Edits to a nanobody designed against a MoaD/ThiS family protein

The starting design is a 118-residue nanobody (VHH) modelled against a MoaD/ThiS family protein from Thermodesulfobacteriota. Its three binding loops, CDR1 to CDR3, sit across a target strand, the loop that follows it and an adjoining helix. All structures and changes in binding described here are computed rather than measured.

Target sequence: MKIRTHAPLDKIMGPAKELTFQTPIPLSDLLRFLMEETPELKPYAGFRPGDVQPYGLLVWRGGKLLTLSDVVNPMDELEMIPMVAGG

Starting binder sequence: QVKLEESGGGLVQAGGSLRLSCAASGSTSRIIVMGWFRQAPGKEREFVADIRKYDGVTYYADSVKGRFTIYRDNYKNTVYLQMNSLKPEDTAVYYCNAETLGDGIQYWGQGTQVTVSS

Here is the predicted structure of the unmutated complex.
Amino acid sequence: MKIRTHAPLDKIMGPAKELTFQTPIPLSDLLRFLMEETPELKPYAGFRPGDVQPYGLLVWRGGKLLTLSDVVNPMDELEMIPMVAGG
Amino acid sequence: QVKLEESGGGLVQAGGSLRLSCAASGSTSRIIVMGWFRQAPGKEREFVADIRKYDGVTYYADSVKGRFTIYRDNYKNTVYLQMNSLKPEDTAVYYCNAETLGDGIQYWGQGTQVTVSS
């Protein structure tokens, strides 16, 4: 899996991240893993049980906005964009 | 480094039950899936069941559905395999397995023998 990030996430987790895994997992599990590795992501990637979206992050796969329940695959390319509050 | 320690194997009569345990230690925060494989003498290792760490979704091989149940204790990083209605065909060494995210490494326990007598 390849993850591209946008500012300020590029300073928090780097401009790109490669992850290797074999078992498809929901986006929520990926974000929990990333937050455990890098707690500074929590204001962006955090969520509550039952949420459809994380608090401050948009995750794109191609032209599709993913939800927390969407399954991500080992070969996916994701783009992580911080949510802009009021512009 | 992840270490897996199985326990709970033994000798049981057909129709009986056993409960296997696998405790994970070391760098366990990266584990995304834990599960069980088994290998009978002269056969290839086969999948039995697994469970996802965060959402608890389970998957079973067809040969064990309805008889085996996998579940976990996240506080102890421990998974369990409850094996009911055991058959002689279930006789094998059962291996605990864990997959870590990021590097994709699979970790294996040393195995626990399950023997089901007729």
């Amino acid at each position: 899996m390849k993850i591209r990030t946008h500012a300020p996430l590029d300073k928090i987790m780097g401009p790109a991240k490669e992850l290797t895994f074999q078992t498809p997992i929901p986006l929520s599990d990926l974000l929990r893993f990333l937050m455990e590795e890098t707690p500074e992501l929590k204001p962006y990637a955090g969520f509550r049980p039952g949420d459809v979206q994380p608090y401050g992050l948009l995750v794109w796969r191609g032209g599709k906005l993913l939800t927390l329940s969407d399954v991500v695959n080992p070969m996916d390319e994701l783009e992580m964009i911080p949510m802009v509050a009021g512009g | 480094q992840v270490k897996l320690e199985e326990s709970g194997g033994g000798l049981v009569q057909a129709g009986g039950s056993l409960r296997l345990s696998c405790a994970a230690s070391g760098s366990t925060s990266r584990i995304i899936v834990m599960g069980w494989f088994r290998q009978a003498p002269g056969k290839e290792r086969e999948f039995v069941a697994d469970i996802r760490k965060y959402d608890g979704v389970t998957y079973y091989a067809d040969s064990v559905k309805g008889r085996f149940t996998i579940y976990r204790d996240n506080y102890k990083n421990t998974v369990y395999l409850q094996m009911n209605s055991l058959k002689p065909e279930d006789t094998a060494v059962y291996y605990c397995n864990a997959e870590t995210l990021g590097d994709g490494i699979q970790y294996w326990g040393q195995g626990t023998q399950v023997t089901v007598s007729s």

Numbering is sequential along each chain and follows no antibody scheme. In the binder's CDR3, G102 and G104 form backbone hydrogen bonds with target strand residue T20, L101 rests against target F21 and F33, and E99 hydrogen-bonds to the target loop at Q22 and T23. R30 in CDR1 and Y54 in CDR2 meet the target helix, which carries the acidic residues D29, E36 and E37. Each trial edits the running best, initially this design.

Trial 1 combines E99H and D103S in CDR3. E99 lies against target Q22 and hydrogen-bonds to T23 and the backbone of both, while binder D103 only grazes target T20. The pair is predicted to disfavor binding and is dropped. No reliable bound arrangement emerges. Loss of the glutamate's hydrogen bonds is a plausible cause, but this trial cannot separate the edits.

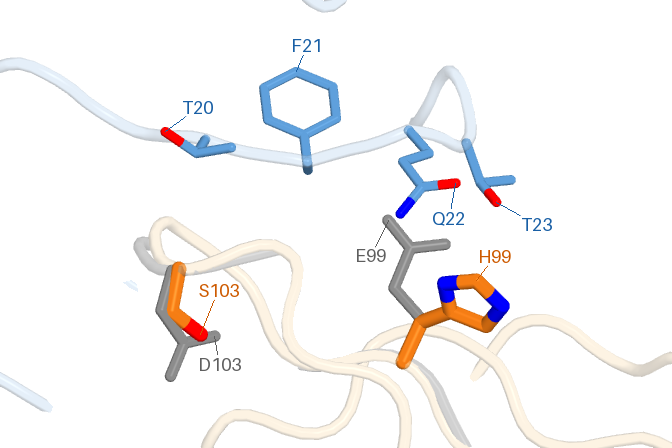
E99H and D103S laid onto the earlier design's pose, with old side chains gray, new ones orange and target T20, F21, Q22 and T23 blue. Dashes in these pictures mark polar contacts in a single prediction; the text follows the consensus of the predictions, so the two can differ.

Trial 2 makes E99Y alone, replacing the same glutamate beside target Q22 and T23. The binder is now expected to bind less readily, so E99 stays. The variant cannot be placed with confidence. A bulky aromatic ring probably cannot reproduce the way a carboxylate accepts hydrogen bonds from this loop.

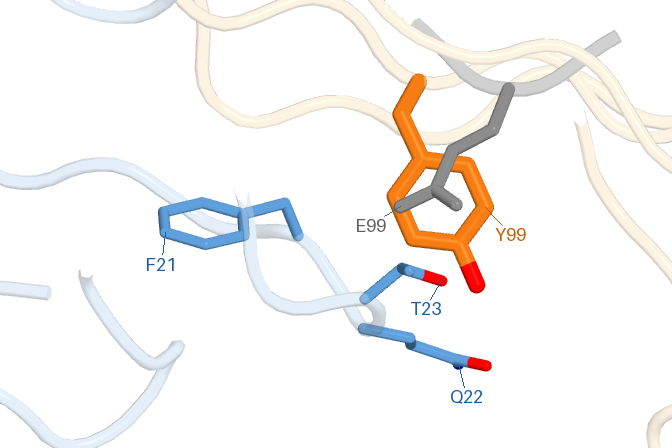
E99Y beside target F21, Q22 and T23.

Trial 3 makes D55N in CDR2, where the aspartate sits near another negative charge, D29 of the target helix. In the prediction, the edit appears to boost binding, and the variant becomes the running best. N55 rests against target D29 and forms a backbone hydrogen bond to it. Binder Y54 also gains a backbone hydrogen bond to D29, along with contact with target F33. Asparagine keeps the size of aspartate without its charge, which likely relieves repulsion and lets CDR2 settle against the helix.

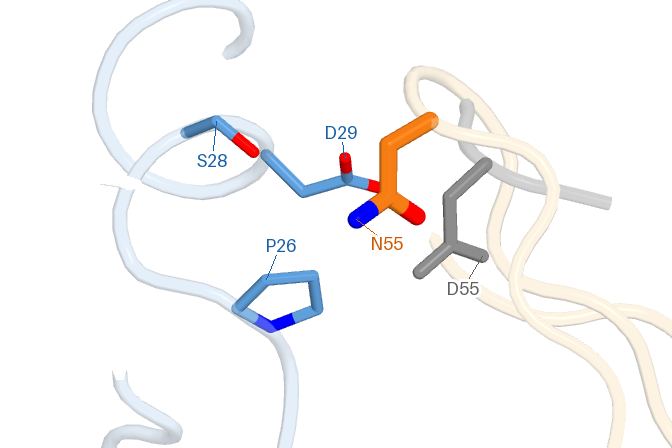
D55N with target P26, S28 and D29.

Trial 4 makes D103R, reversing the charge of a CDR3 residue that hardly meets target T20. This leaves a much weaker predicted binder and is discarded. No dependable complex is obtained, and the aspartate's slight contact does not explain so large a loss.

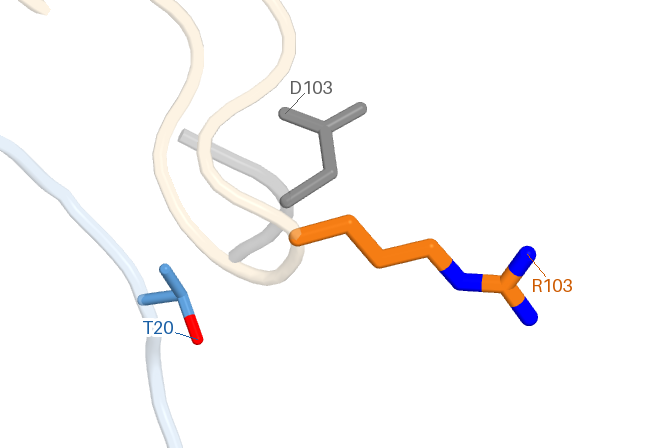
D103R next to target T20.

Trial 5 makes R30M in CDR1, where the arginine lies against target F33 and forms a salt bridge with target E37. The computed effect is strongly unfavorable for binding, and R30 is retained. The variant's placement is uncertain. Methionine offers a long nonpolar chain but no charge, which suggests that the salt bridge matters.

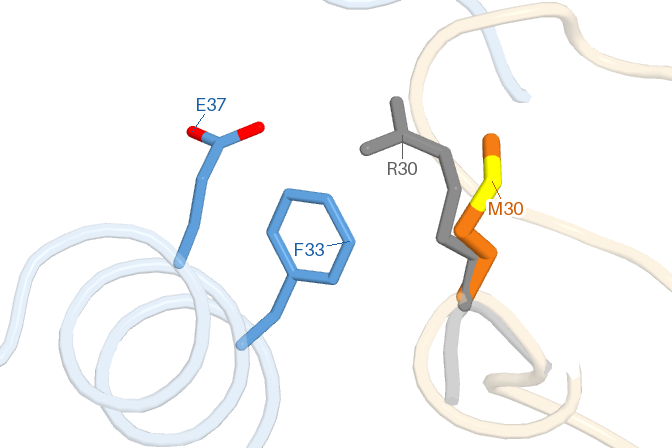
R30M with target F33 and E37.

Trial 6 pairs I32Y in CDR1 with D103S in CDR3. I32 contacts target I25, and D103 brushes target T20. Together the edits are predicted to favor binding, and both enter the running best. Y32 spreads over target F21, T23 and I25 and hydrogen-bonds to the backbone of Q22 and T23, whereas binder S103 remains peripheral. Binder Y54 and N55 lose their backbone hydrogen bonds to target D29, but Y54 gains one to target R32, and binder Q106 bonds to target Q22. The tyrosine's ring and hydroxyl seem suited to a loop offering both nonpolar surface and exposed backbone, though this trial alone cannot assign credit.

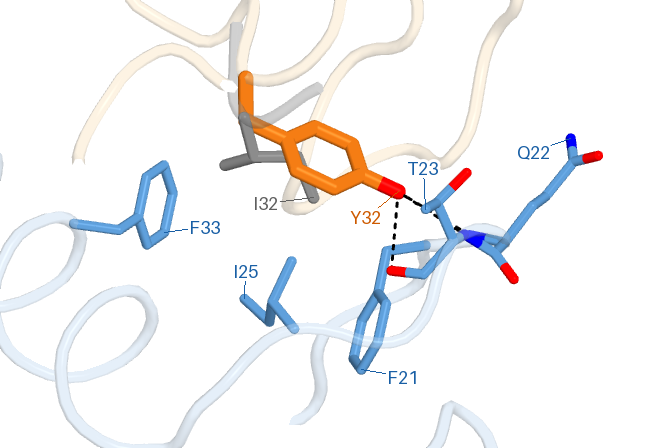
I32Y among target F21, Q22, T23, I25 and F33.

Trial 7 makes L101I in CDR3, where the leucine nestles against target L19, F21 and F33. The binder is now modelled as binding less readily, and the edit is set aside. I101 reaches the same residues, but binder R52 loses its hydrogen bond to the backbone of target P24. Branching closer to the backbone may fit this hydrophobic patch less well and shift the binder.

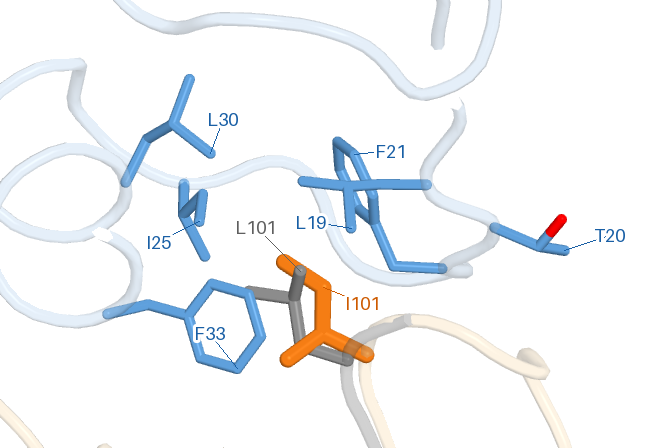
L101I with target L19, T20, F21, I25, L30 and F33.

Trial 8 makes R52T in CDR2, replacing the arginine that hydrogen-bonds to the backbone of target P24. The edit appears to compromise predicted binding and is not kept. T52 instead touches and hydrogen-bonds to target D29. Its neighbors gain contacts with target S28, D29 and E36, but binder Y32 loses its bond to the target Q22 backbone, and binder Y54 its bond to target R32. The new contacts apparently do not compensate for arginine's reach to the loop.

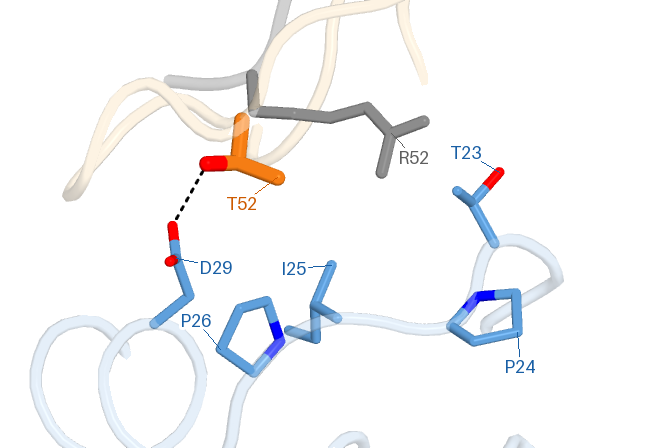
R52T beside target T23, P24, I25, P26 and D29.

Trial 9 makes G102A in CDR3, where the glycine pairs backbone to backbone with target T20. The result is a much weaker binder by prediction, so G102 stays. A102 keeps that hydrogen bond and adds contact with target F33, while binder Y32 loses its bond to the target Q22 backbone. These modest changes hardly explain the size of the loss. The loop may need glycine's small size or its unusual range of backbone angles.

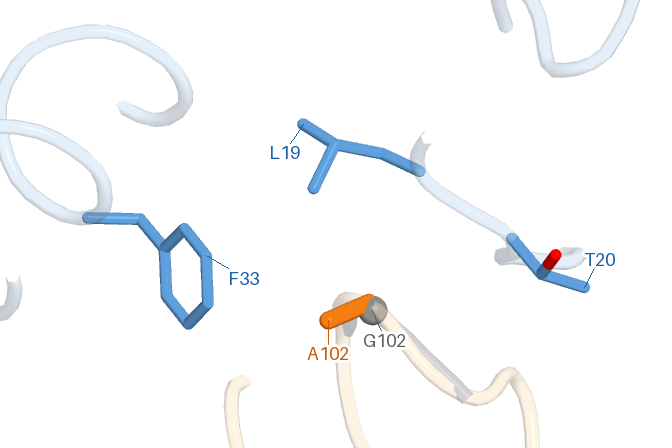
G102A with target L19, T20 and F33.

Trial 10 combines G102L and G104D. Both CDR3 glycines hydrogen-bond to the backbone of target T20, and the G104 backbone also bonds to target Q22. The modelled effect is highly unfavorable for binding, and neither edit is kept. No credible pose is found. Side chains here may obstruct pairing with the strand, although each edit's share is unknown.

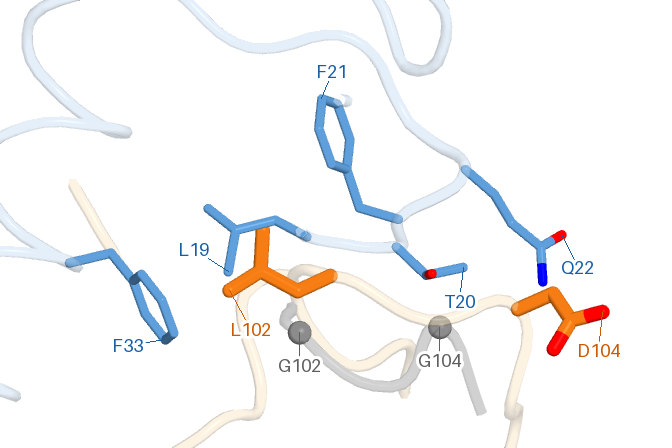
G102L and G104D laid onto the earlier design's pose, with target L19, T20, F21, Q22 and F33.

Trial 11 makes T100M and G102S in CDR3. T100 skims target T20 and F21, while G102 bonds to the T20 backbone. The pair is predicted to disfavor binding strongly and is dropped. The complex is too uncertain to read. The loss is consistent with a need for glycine at binder position 102, but T100M may contribute.

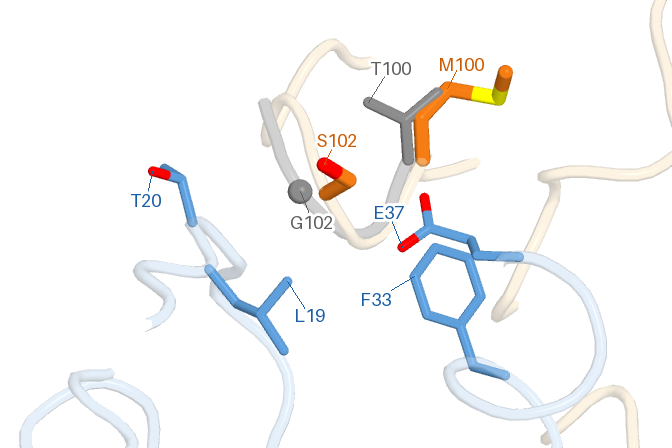
G102S and T100M near target L19, T20, F33 and E37.

Trial 12 joins E99I with T100M. In the running best, E99 hydrogen-bonds to target T23, and T100 has only marginal contact with target T20 and F21. The binder is now expected to bind far less readily, and both edits are discarded. No reliable pose results. Isoleucine's side chain cannot hydrogen-bond, which fits the earlier losses on replacing E99, though its effect is not isolated.

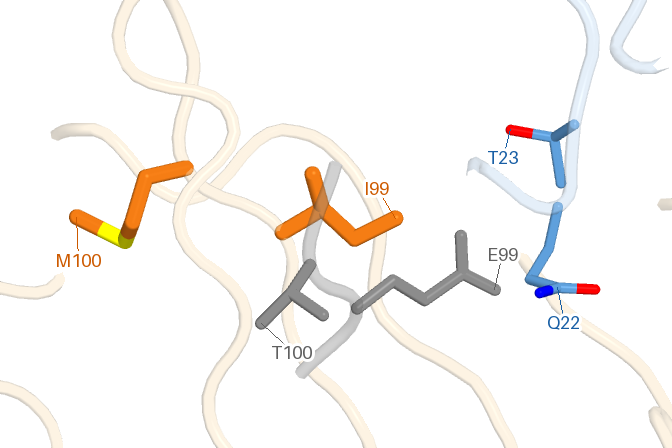
E99I and T100M with target Q22 and T23.

Trial 13 combines R52T in CDR2 with G102L in CDR3, changing residues that bond to the target backbone at P24 and T20, respectively. In the calculation, the pair appears to compromise binding severely and is rejected. The binder has no well-defined placement. R52T alone costs less on the same running best, suggesting that the leucine adds a penalty of its own.

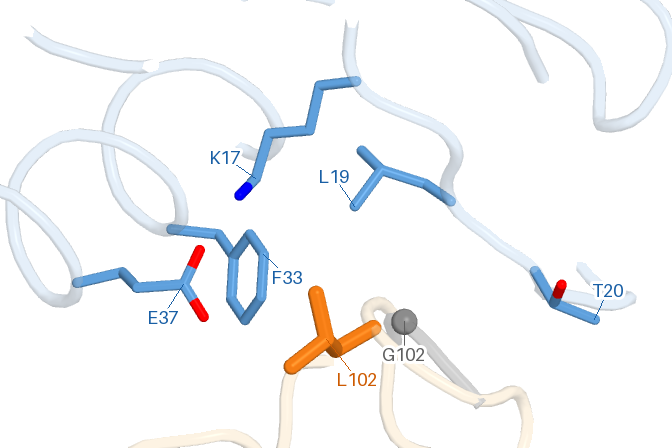
G102L among target K17, L19, T20, F33 and E37.

Trial 14 makes N55H in CDR2, where the asparagine now both rests against and hydrogen-bonds to target D29. This leaves a weaker predicted binder, so N55 remains. H55 keeps a hydrogen bond to D29 but loses the close packing, and binder Y32 loses its bond to the target Q22 backbone. The compact amide probably fits beside the helix better than a ring does.

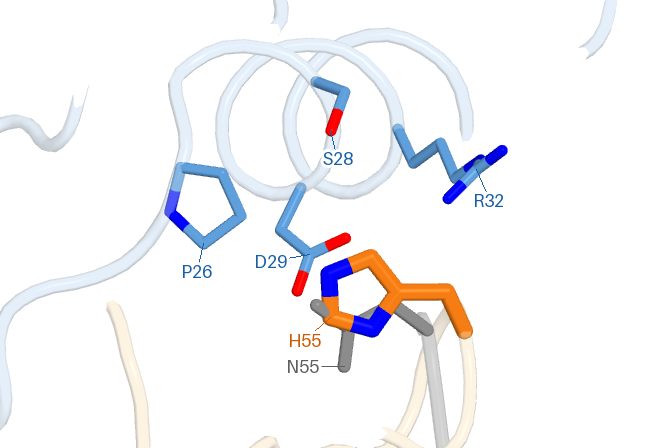
N55H with target P26, S28, D29 and R32.

Trial 15 makes S103D, restoring the starting CDR3 residue where serine only grazes target T20. The computed effect is favorable for binding, and the variant becomes the running best. D103 touches T20 just as lightly, so contacts do not explain the gain. A longer-range charge effect could account for aspartate outperforming both serine and arginine. Because this design differs from that of trial 3 only by I32Y, the improvement in trial 6 can now be credited to the tyrosine.

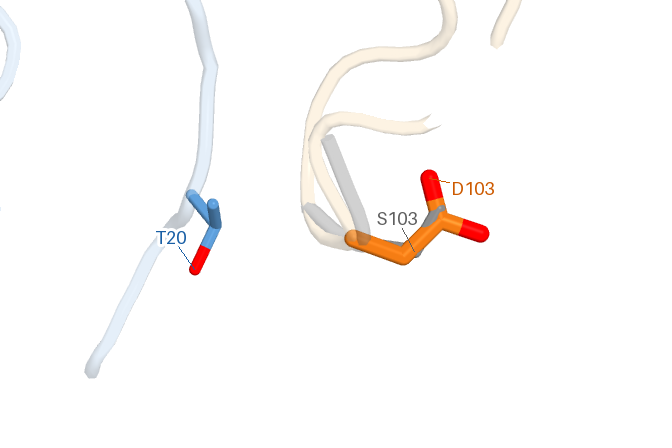
S103D next to target T20.

Trial 16 makes G104A in CDR3, where the glycine's backbone hydrogen-bonds to target T20 and Q22. The edit is predicted to disfavor binding and is not carried forward. A104 preserves those bonds and adds packing against target T20 and F21, while binder D103 gains a backbone bond to T20. The added contacts do not account for the loss; the methyl group may strain a loop shape that glycine adopts easily.

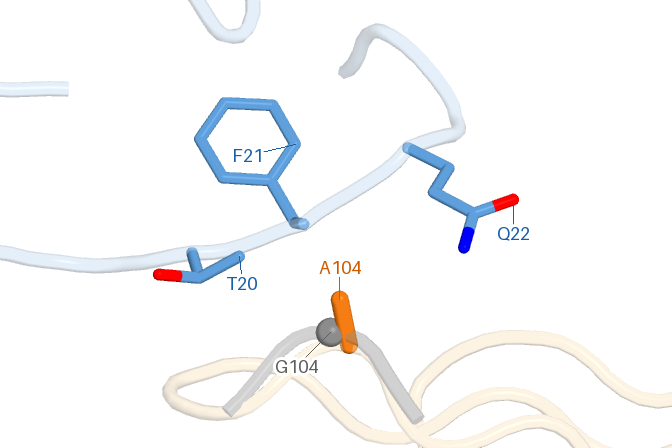
G104A beside target T20, F21 and Q22.

Trial 17 pairs Y32F in CDR1 with Q106G in CDR3. Y32 covers target F21, T23 and I25 and bonds to the loop's backbone, while Q106 touches and hydrogen-bonds to target Q22. The binder is now modelled as binding far less readily, and the pair is dropped. F32, lacking the hydroxyl, retains only target I25, and G106 scarcely reaches target Q22. Binder Y54 and N55 also lose some contact with the helix. Both edits remove hydrogen bonds to the same loop, so either or both may be responsible.

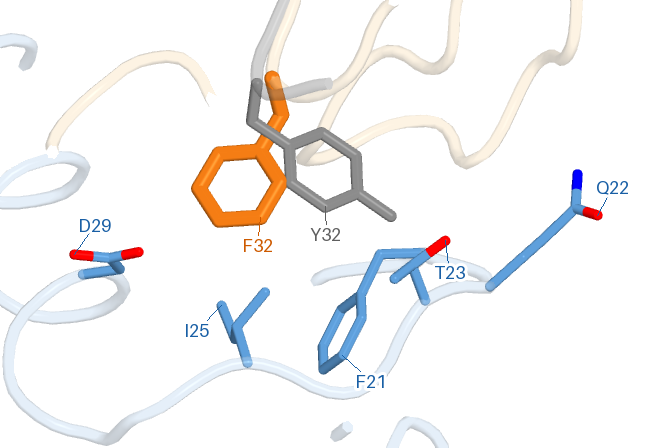
Y32F with target F21, Q22, T23, I25 and D29.

Trial 18 combines N55E in CDR2 with G102L in CDR3. N55 lies against target D29, and G102 pairs with the backbone of target T20. The edits appear to compromise predicted binding greatly and are discarded. E55 contacts target S28 and D29 and forms a salt bridge with target R32, but returns a negative charge to the vicinity of D29. L102 keeps the backbone bond and touches target L19 and F33. Renewed repulsion, loss of the glycine or both may outweigh these additions.

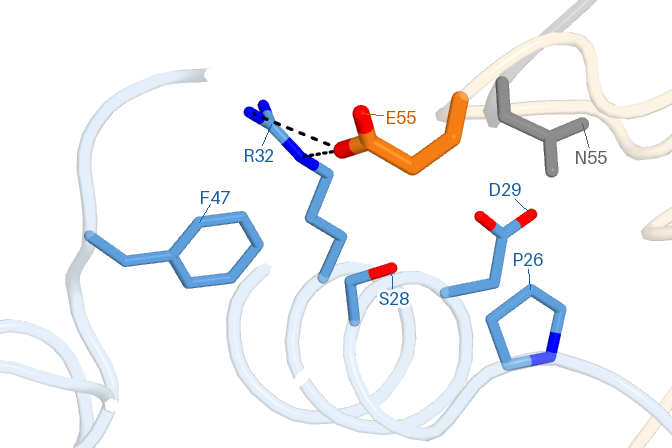
N55E among target P26, S28, D29, R32 and F47.

Trial 19 makes V33L in CDR1 and Y54E in CDR2. V33 lightly touches target T23, whereas Y54 lies across target D29, R32 and F33, hydrogen-bonding to E36 and, through its backbone, to R32. The pair leaves a much weaker binder by prediction and is not kept. No trustworthy complex emerges. Exchanging an aromatic ring for a negative charge beside an acidic helix is a plausible cause, but crowding by the leucine cannot be excluded.

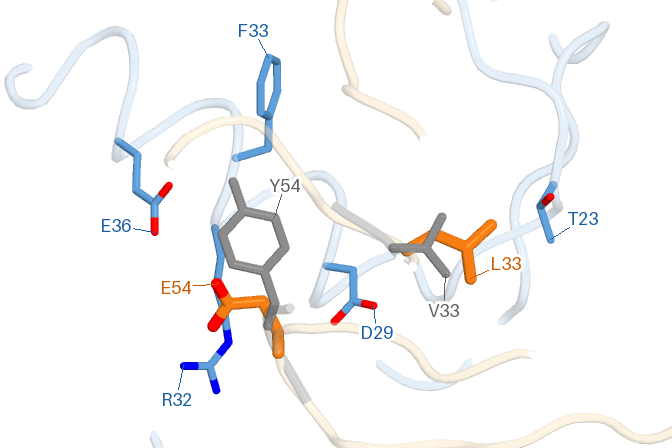
Y54E and V33L with target T23, D29, R32, F33 and E36.

The overall best design is that of trial 15, which differs from the start by I32Y and D55N. Its predicted binding is far better than that of the starting design, and its interface is modelled with confidence.

Final binder sequence: QVKLEESGGGLVQAGGSLRLSCAASGSTSRIYVMGWFRQAPGKEREFVADIRKYNGVTYYADSVKGRFTIYRDNYKNTVYLQMNSLKPEDTAVYYCNAETLGDGIQYWGQGTQVTVSS

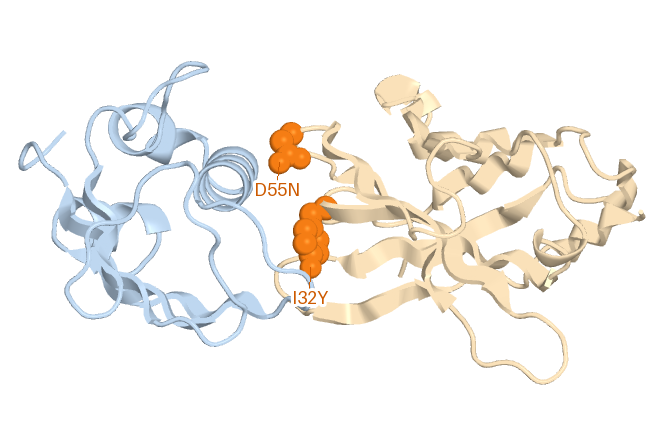
The whole final complex, with the target pale blue, the binder pale orange and the side chains that differ from the start as orange spheres.

Along the target's strand and loop, the predictions favor a binder that satisfies exposed backbone while covering nearby nonpolar surface. On the binder, this means tyrosine at 32 for both packing and hydrogen bonding, glutamate at 99 for target Q22 and T23, and a long arginine at 52 to reach target P24. Leucine is preferred to isoleucine at 101, against target L19, F21 and F33, and glycines at 102 and 104 pair with target T20. Binder Q106 adds polar contact with target Q22, though it is never tested alone, and aspartate is preferred at 103 despite making little contact.

Along the target helix, the predictions favor arginine at binder position 30, opposite target E37, and a compact neutral asparagine at 55, beside target D29. Binder Y54 covers the helix face and binder K53 forms a salt bridge with target E36, although neither contribution is isolated. The predictions argue against negative charge near target D29, aromatic or nonpolar replacements for binder E99, and side chains on the strand-pairing glycines, where additional contacts accompany weaker computed binding.